Researcher: The target is 5-carboxymethyl-2-hydroxymuconate delta-isomerase.

Target sequence: MPHLVMEYSNSAEDRLNMQGLLEDLHQVAIASGLFSAKDVKSRAVRVHSWLVGKQGNSVDFIHITLELLEGRSPEQKRELSRALMDVLAEQASHIDSLTINVRDMEHESFQKIG

Starting minibinder: MSERARRILERYAERAEEIYERFEGDSERLREEQRRADEEALRELAAVGFDVAAEGRELNRLAEEDPEAYREVSPFRSGGRARGFAALAR

Computed backbone of the complex, before any changes:
Amino acid sequence: MPHLVMEYSNSAEDRLNMQGLLEDLHQVAIASGLFSAKDVKSRAVRVHSWLVGKQGNSVDFIHITLELLEGRSPEQKRELSRALMDVLAEQASHIDSLTINVRDMEHESFQKIG
Amino acid sequence: MSERARRILERYAERAEEIYERFEGDSERLREEQRRADEEALRELAAVGFDVAAEGRELNRLAEEDPEAYREVSPFRSGGRARGFAALAR
């Protein structure tokens, strides 16, 4: 049910253990207790074309989008995003732009098989 | 990999765990402390001739091409947390 998507500038791949970072973010989501572990799905997406502000593509970024079904409190979402940011801060400390966005999915329109 | 480089990397992994335990919840402080630890480890590894960038590239290649073998690589995982040469290859 929750989807964790890590988008990153492709040049960051030479500076980070990307699979390890994804695995650690995945485990943070599982450890939060907000979801059944089997429902947490995580993926990394290499971005070939990007711009960050006026510095353009001379700097790197990592952006996490976490989508989850509505119903969690603002505090629960804040605590989860903070825990995810701690992982980024530790493992990606030299990446110029680190951001996380938590988005609710509507119960009425959500579909799942498996 | 030399025994000296291995000891530096193991100490780095322990320090990274300590930093995380002490400063989790304060992401800016955590980032600052981790950057300092990274810089120190890079200096020590350079002094013993360890090519961090080359090892980091190999680790990332292994993670993509043979994930099972990647998960068995030691000493670059500590406490179940993934740490690799790539985090130091800057």

Modeller: However plausible they seem, the structures and binding effects here are computed, not measured.

Researcher: Are the binder changes Asp38Ala and Tyr70Phe likely to harm binding?

Modeller: Yes, the predicted harm is large. Asp38, in the binder's second helix, hydrogen-bonds to the target's Ser93, and Tyr70, in the fourth, to the target's Asn17. Alanine and phenylalanine lack the oxygens for those bonds. The variant cannot be placed reliably, and either loss could be responsible.

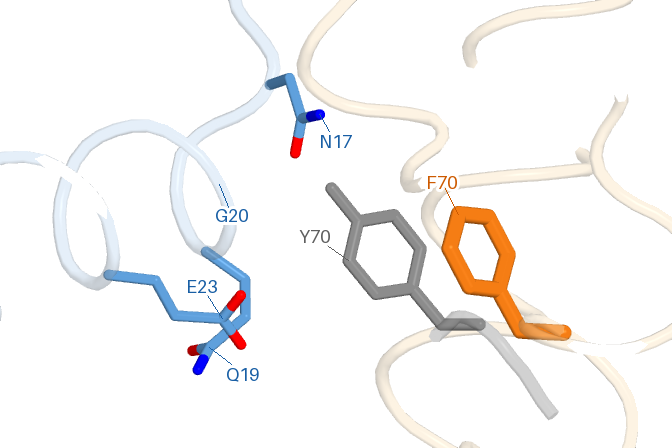
Tyr70Phe overlaid on the earlier pose, with the old side chain gray, the new one orange, and target Asn17, Gln19, Gly20 and Glu23 blue. These views use one predicted model apiece and draw its polar contacts as dashes; the text follows the consensus of the predictions, so the two can differ.

Researcher: Does Glu24Ile with Arg81Glu retain, exceed or fall short of the binding of the incumbent, the best design so far?

Modeller: It is predicted to fall far short. Both are loop residues, Glu24 grazing the target's Asp86 and Arg81 the target's Asp24. A new glutamate near that aspartate might be repelled, but no dependable pose emerges to show it.

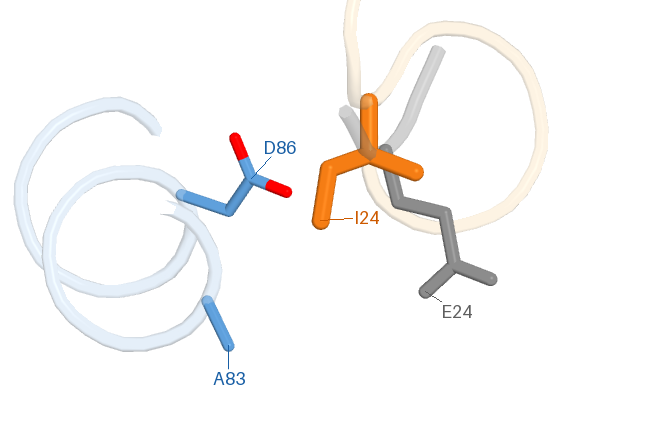
Glu24Ile overlaid on the earlier pose, near target Ala83 and Asp86.

Researcher: Do Tyr20His, Arg31Val and Ala82Arg compromise recognition of the target?

Modeller: Yes, severely in the prediction, which finds no trustworthy placement. In the first helix, Tyr20 rests against the target's Asp86 and Glu90. In the second, Arg31 hydrogen-bonds to the target backbone at Ser93 and Ile95, which valine's side chain cannot do. Arginine also adds bulk at loop position 82, near the target's Asp24 and Gln91. Any of these could matter.

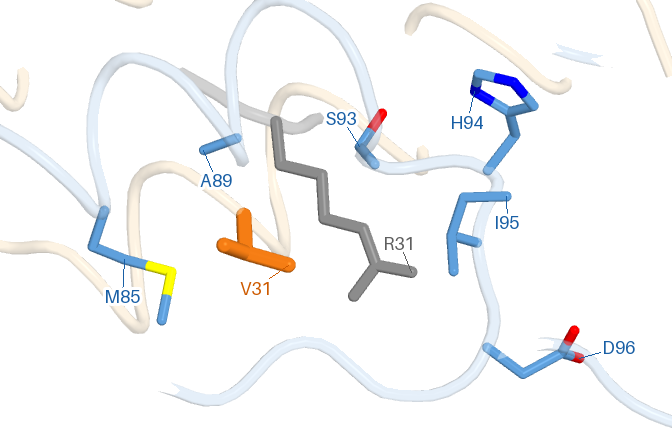
Arg31Val with target Ala89, Ser93, His94 and Ile95.

Researcher: Is the variant with Ser27Tyr and Arg83Asn a poorer binder than the incumbent?

Modeller: Yes, a much poorer one is expected, and its pose is uncertain. Ser27, in the second helix, sits against the target's Met85 and hydrogen-bonds to Asp86, a spot where tyrosine may not fit. Neutral asparagine also cannot keep the salt bridge from loop residue Arg83 to the target's Glu90.

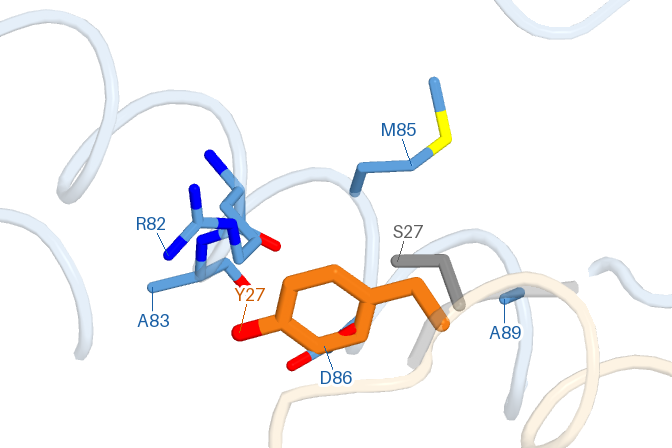
Ser27Tyr overlaid on the earlier pose, near target Met85, Asp86 and Ala89.

Researcher: With Glu24Thr and Arg77Lys, is binding increased, decreased or unchanged?

Modeller: Decreased, by prediction, with no reliable pose. Glu24 only brushes the target's Asp86, and Arg77, also in a loop, has no lasting target partner, so the contacts do not explain the decline.

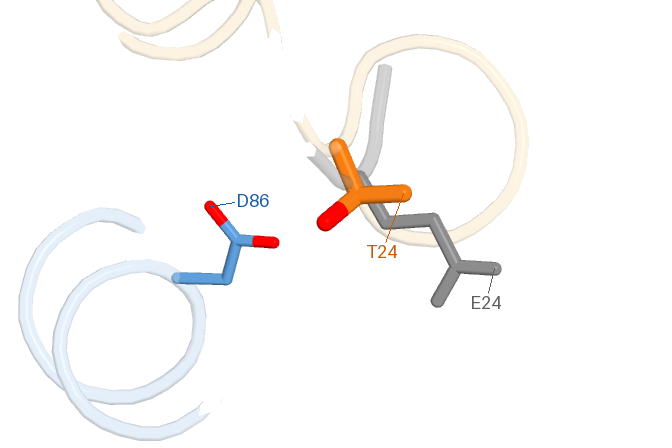
Glu24Thr overlaid on the earlier pose, near target Asp86.

Researcher: Would Ala41Leu and Gly56Trp be worth keeping for binding?

Modeller: Yes, predicted binding improves greatly, and this becomes the incumbent. Position 41, in the second helix, has no steady target contact before or after. In the third helix, Gly56 has none either, but tryptophan spreads across the target's Asp14, Arg15, Leu16 and Asn17 and hydrogen-bonds to the Arg15 backbone. The binder's Arg57 gains a salt bridge to Asp14 and its Asn60 meets Glu13, while some contact with the target's Glu90 and His94 is lost. The broad ring plausibly anchors this patch, though it is not tested without the leucine.

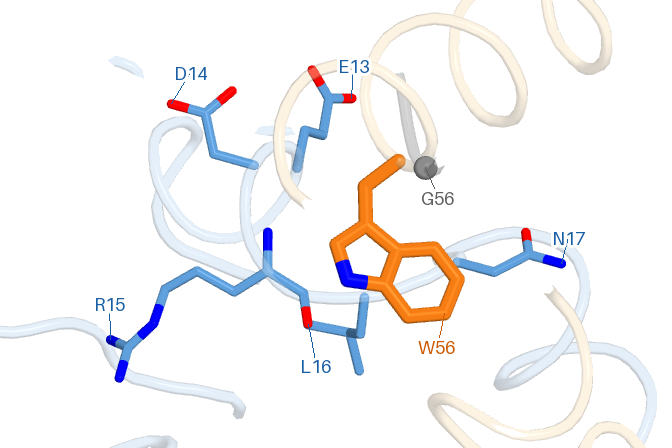
Gly56Trp with target Glu13, Asp14, Arg15, Leu16 and Asn17.

Researcher: Are Tyr20Phe and Gln34Met likely to be harmful?

Modeller: No, they are predicted to help, and both carry forward. Phe20 keeps the tyrosine's contacts with the target's Asp86 and Glu90. Met34, in the second helix, stays against the target's Glu90 but loses the glutamine's contact with Ser93. Less polar side chains may be easier to bury against glutamate's carbon stem, but no new contact accounts for the gain.

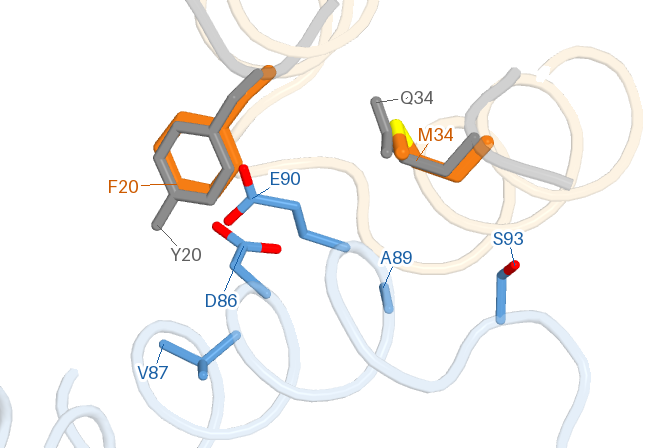
Tyr20Phe and Gln34Met with target Asp86, Ala89, Glu90 and Ser93.

Researcher: Does Asp26Tyr with Ala53Tyr match, beat or trail the incumbent?

Modeller: It trails by a wide predicted margin. Loop residue Asp26 skims the target's Asp86, and Ala53, in the third helix, skims the target's Asp14. Large rings might crowd these edges, but without a credible pose that is a guess.

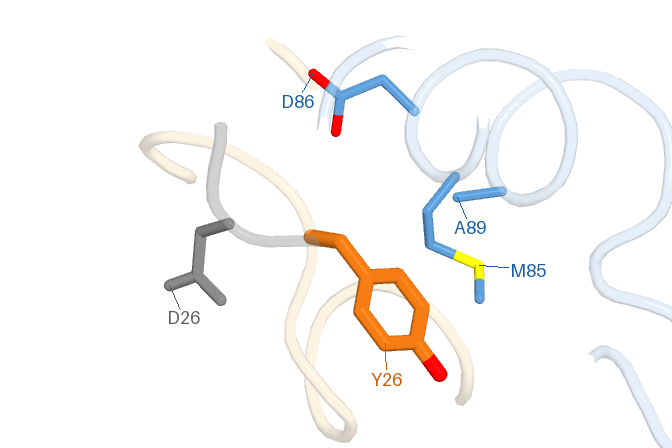
Asp26Tyr with target Met85, Asp86 and Ala89.

Researcher: Do Ala16Ser, Arg35Tyr and Glu64Arg compromise recognition?

Modeller: No, modelled recognition improves, giving a new incumbent. Position 16, in the first helix, stays out of steady contact. In the second helix, Arg35 only grazes the target's Ser93, whereas tyrosine lies against Ser93 and His94. In the third, Glu64 pairs with the target's Arg46 but sits near the like-charged Glu13. Arginine reverses this, bridging to Glu13 and resting against Arg46 despite their shared charge. The binder's Ser27 also gains a hydrogen bond to the target's Asp86 backbone. The ring and the charge swap could both contribute.

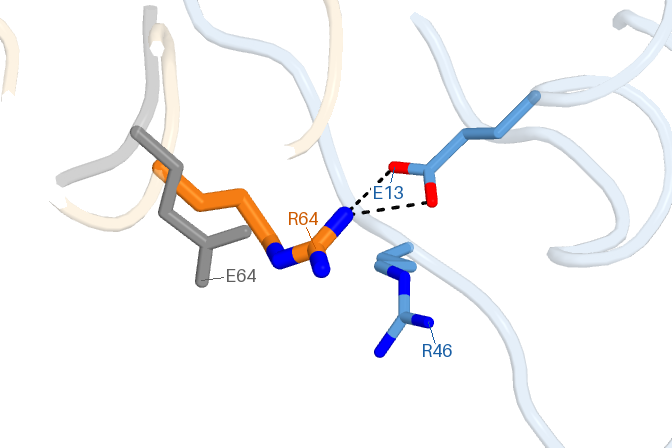
Glu64Arg with target Glu13 and Arg46.

Researcher: Do Asp38Glu, Ala63Leu and Ser74Arg make a poorer binder?

Modeller: Yes, far poorer in the prediction. Glu38 keeps the hydrogen bond to the target's Ser93 and adds one to His94. Leu63, in the third helix, touches the target's Gln19 as alanine does. Loop residues Arg74 and Arg77 gain salt bridges to the target's Glu23. However, Ser27 loses its bond to the target's Asp86 backbone, and Asn60 and Arg64 no longer nestle against the target's Met18 and Arg46. The longer side chains may buy new polar contacts at the cost of overall fit.

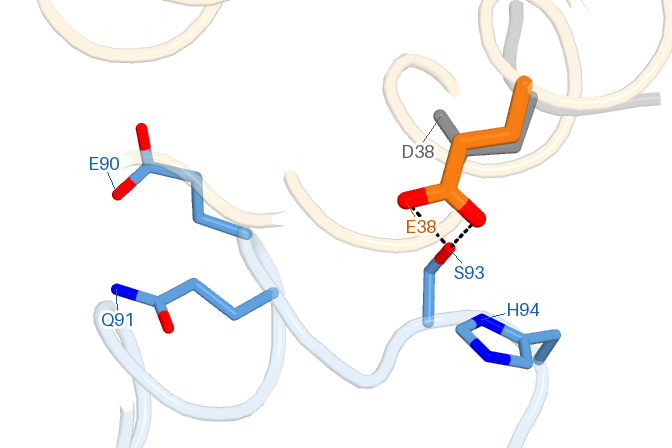
Asp38Glu with target Glu90, Gln91, Ser93 and His94.

Researcher: How would you classify the effect of Gly25Gln, Asp38Ala and Ser74Lys on binding?

Modeller: As a large predicted decrease. Gly25, in the loop before the second helix, hydrogen-bonds through its backbone to the target's Asp86. Glutamine loses that bond, Ala38 loses the target's Ser93 and His94, and Lys74 finds no steady partner. The binder shifts, and Ser27 releases the target's Asp86 backbone. Those lost bonds may help hold the pose.

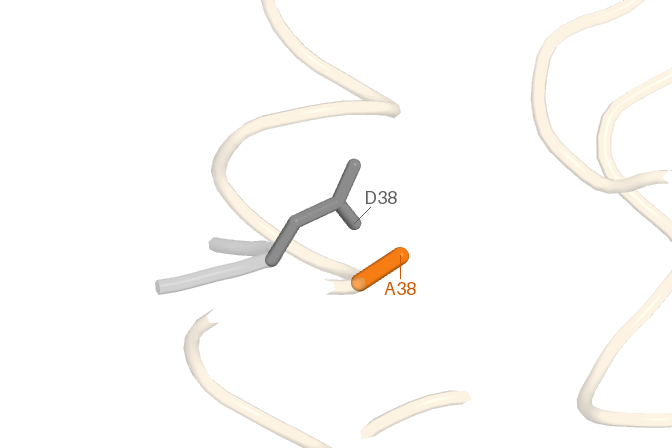
Asp38Ala, with the old binder overlaid on the new pose and no target residue near enough to draw.

Researcher: Would Glu24Leu and Gly25Arg be worth adopting?

Modeller: No, computed binding drops sharply and the pose is unresolved. Leucine removes a negative charge near the target's Asp86 and arginine adds a positive one, which sounds attractive. But Gly25 bonds to Asp86 through its backbone, and that may require a loop shape that glycine adopts most easily.

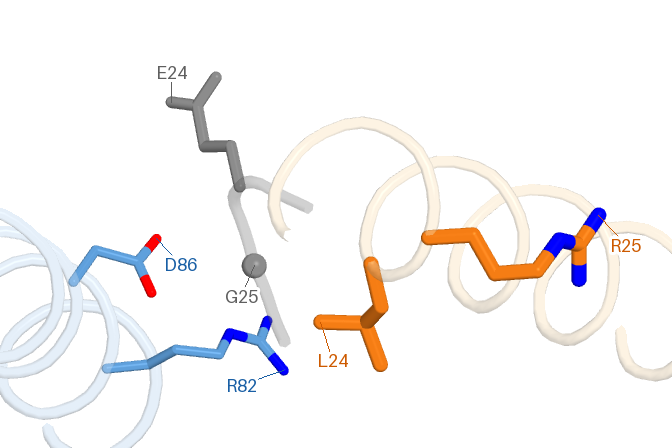
Glu24Leu and Gly25Arg overlaid on the earlier pose, near target Arg82 and Asp86.

Researcher: Are Arg31Ala, Ala63Glu and Phe85Leu likely to hurt binding?

Modeller: Yes, the expected damage is large, with no convincing pose. Alanine cannot replace Arg31's reach along the target's Ala89 to the Ser93 backbone. Glu63 puts a charge where alanine meets the target's Gln19, and Leu85 removes a fifth-helix ring that leans on the target's His94. Their separate effects are unknown.

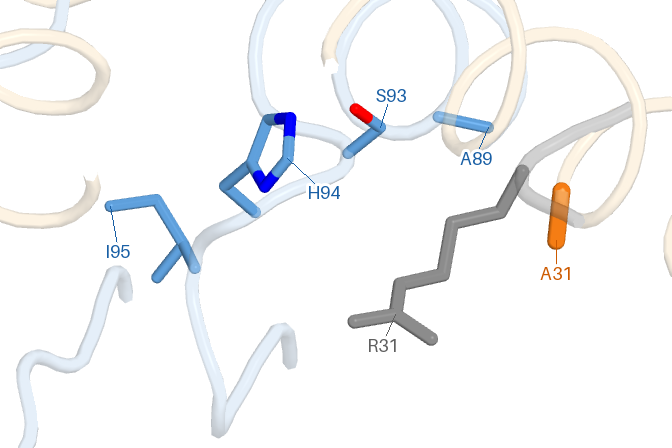
Arg31Ala overlaid on the earlier pose, near target Ala89, Ser93, His94 and Ile95.

Researcher: Does Ser27Phe with Tyr35Asp retain, exceed or fall short of the incumbent's binding?

Modeller: It falls far short in the prediction and cannot be positioned with confidence. Phenylalanine lacks the small hydroxyl-bearing side chain that Ser27 offers the target's Asp86, and aspartate lacks the flat face that Tyr35 presents to the target's Ser93 and His94.

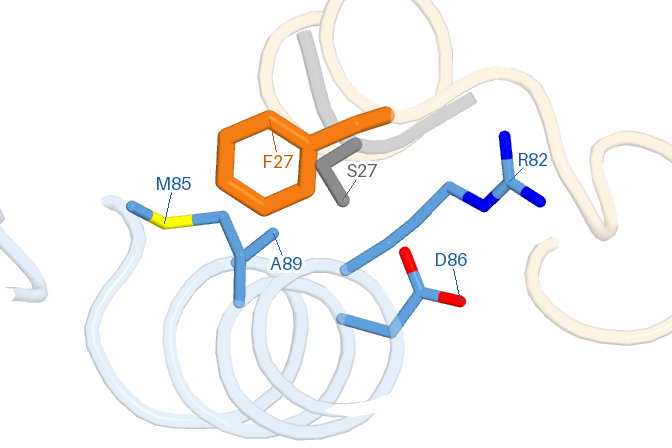
Ser27Phe overlaid on the earlier pose, near target Arg82, Met85, Asp86 and Ala89.

Researcher: Is recognition compromised by Phe20Tyr and Tyr35Ser?

Modeller: Yes, heavily, as modelled, and the placement is unreliable. Position 20, against the target's Glu90, returns to a residue that earlier incumbents accommodate. Suspicion therefore leans toward serine, probably too short to cover the target's Ser93 and His94, though neither change is isolated.

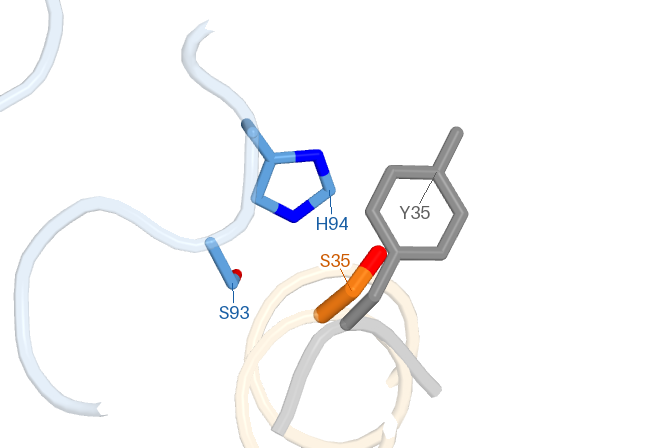
Tyr35Ser overlaid on the earlier pose, near target Ser93 and His94.

Researcher: Is the variant with Ser27Gly and Arg57Tyr a poorer binder?

Modeller: Yes, it is predicted to be much poorer. Glycine gives up Ser27's hydrogen bonds to the target's Asp86 and its contact with Met85. Tyrosine gives up Arg57's salt bridge to the target's Asp14, and only grazes that residue and Glu13. Each change strips a partner from a target aspartate, a plausible cause.

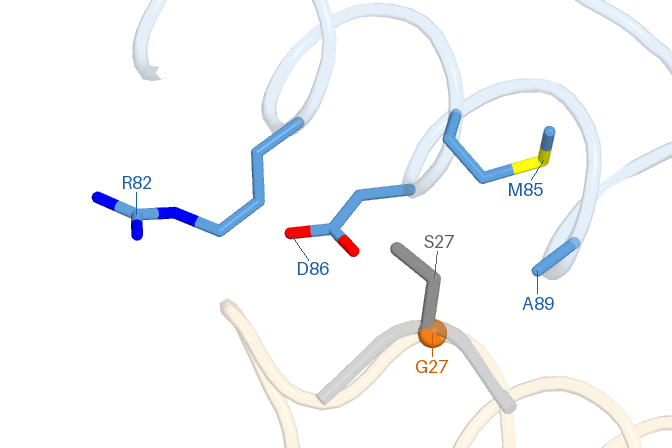
Ser27Gly with target Arg82, Met85, Asp86 and Ala89.

Researcher: Do Leu42Phe and Arg81Gln increase binding, decrease it or leave it unchanged?

Modeller: They decrease predicted binding greatly, leaving no dependable pose. Leu42, in the second helix, only brushes the target's His94, and Arg81 the target's Asp24. Losing a positive charge near that aspartate may matter, but such light contacts explain little.

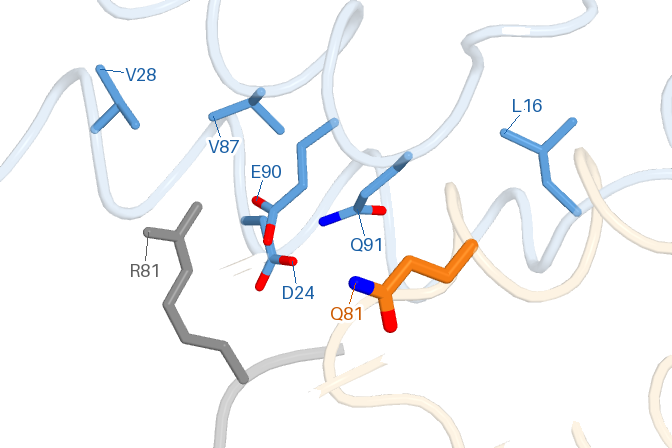
Arg81Gln overlaid on the earlier pose, near target Asp24, Glu90 and Gln91.

Researcher: Would Leu30Val and Arg64Lys be worth keeping?

Modeller: No, predicted binding declines. In the second helix, Leu30 lies against the target's Asp86 and Ala89, while the shorter valine meets Ala89 and Glu90. Lys64 preserves the salt bridge to the target's Glu13 and the contact with Arg46, and the binder's Arg31 picks up the target's Leu98. Poorer coverage of Asp86 is one possible reason, but the contacts do not settle it.

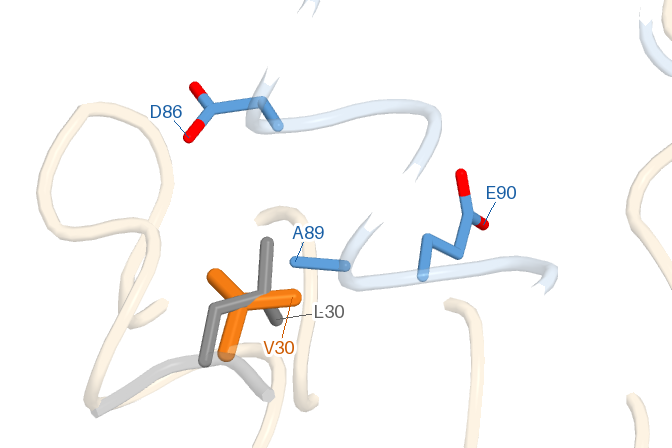
Leu30Val with target Asp86, Ala89 and Glu90.

Researcher: Are Gly25Gln and Arg64Glu likely to be harmful?

Modeller: Yes, strongly so in the prediction. Gln25 again loses the backbone bond to the target's Asp86, and Ser27 loses its bond to that residue's backbone. Glu64 trades the salt bridge with the target's Glu13 for one with Arg46. Earlier incumbents tolerate Glu64, so the disturbed loop is a reasonable suspect, though both may contribute.

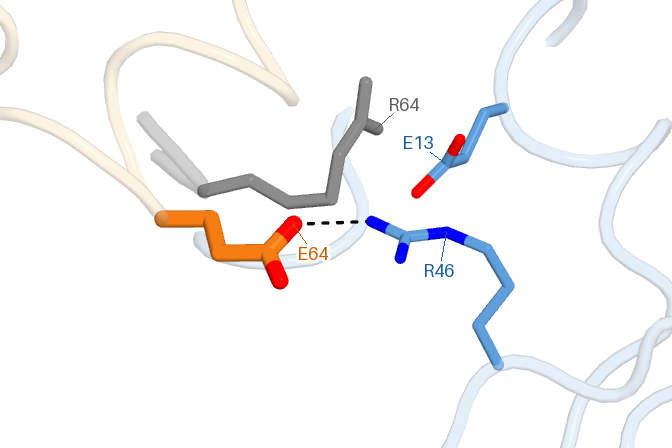
Arg64Glu with target Glu13 and Arg46.

Researcher: Which design is best overall?

Modeller: The incumbent from round nine, carrying Ala16Ser, Tyr20Phe, Gln34Met, Arg35Tyr, Ala41Leu, Gly56Trp and Glu64Arg. It is predicted to bind far better than the start, with a confidently modelled interface.

Its sequence: MSERARRILERYAERSEEIFERFEGDSERLREEMYRADEELLRELAAVGFDVAAEWRELNRLAREDPEAYREVSPFRSGGRARGFAALAR

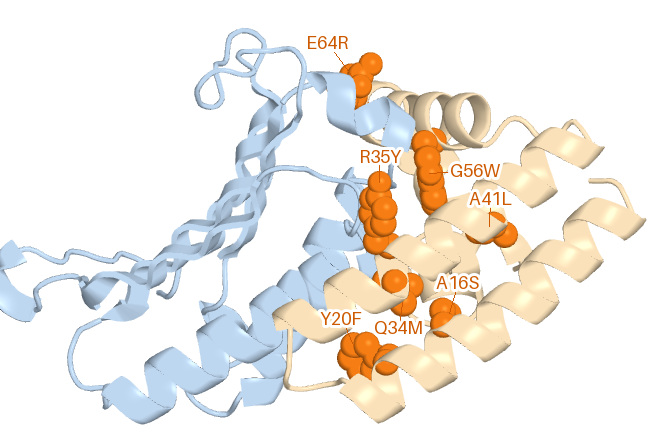
The final complex, with the target pale blue, the binder pale orange and side chains that differ from the start as orange spheres.

Researcher: What does this target want from a binder?

Modeller: Every round combines changes, so preferences at single positions are inferences. Along the target's stretch from Met85 to His94, the predictions favor binder Gly25 and a small hydrogen-bonding Ser27 at Asp86, with Leu30 alongside. They favor nonpolar Phe20 and Met34 against Glu90, with Arg83 supplying the opposite charge. Around Ser93 and His94, they favor a long donor in Arg31, a short acid in Asp38, and rings in Tyr35 and Phe85.

Along the target's stretch from Glu13 to Gln19, they favor a broad aromatic at binder position 56, arginines at 57 and 64 for Asp14 and Glu13, a small Ala63 by Gln19, and Tyr70 bonding to Asn17.

They disfavor variants that replace the binder's Gly25, enlarge or remove the Ser27 side chain, or shorten positions 31 and 35. Even lightly engaged binder residues such as Glu24 and Arg81 look risky to change, and extra salt bridges do not guarantee better predicted binding when the existing fit is disturbed.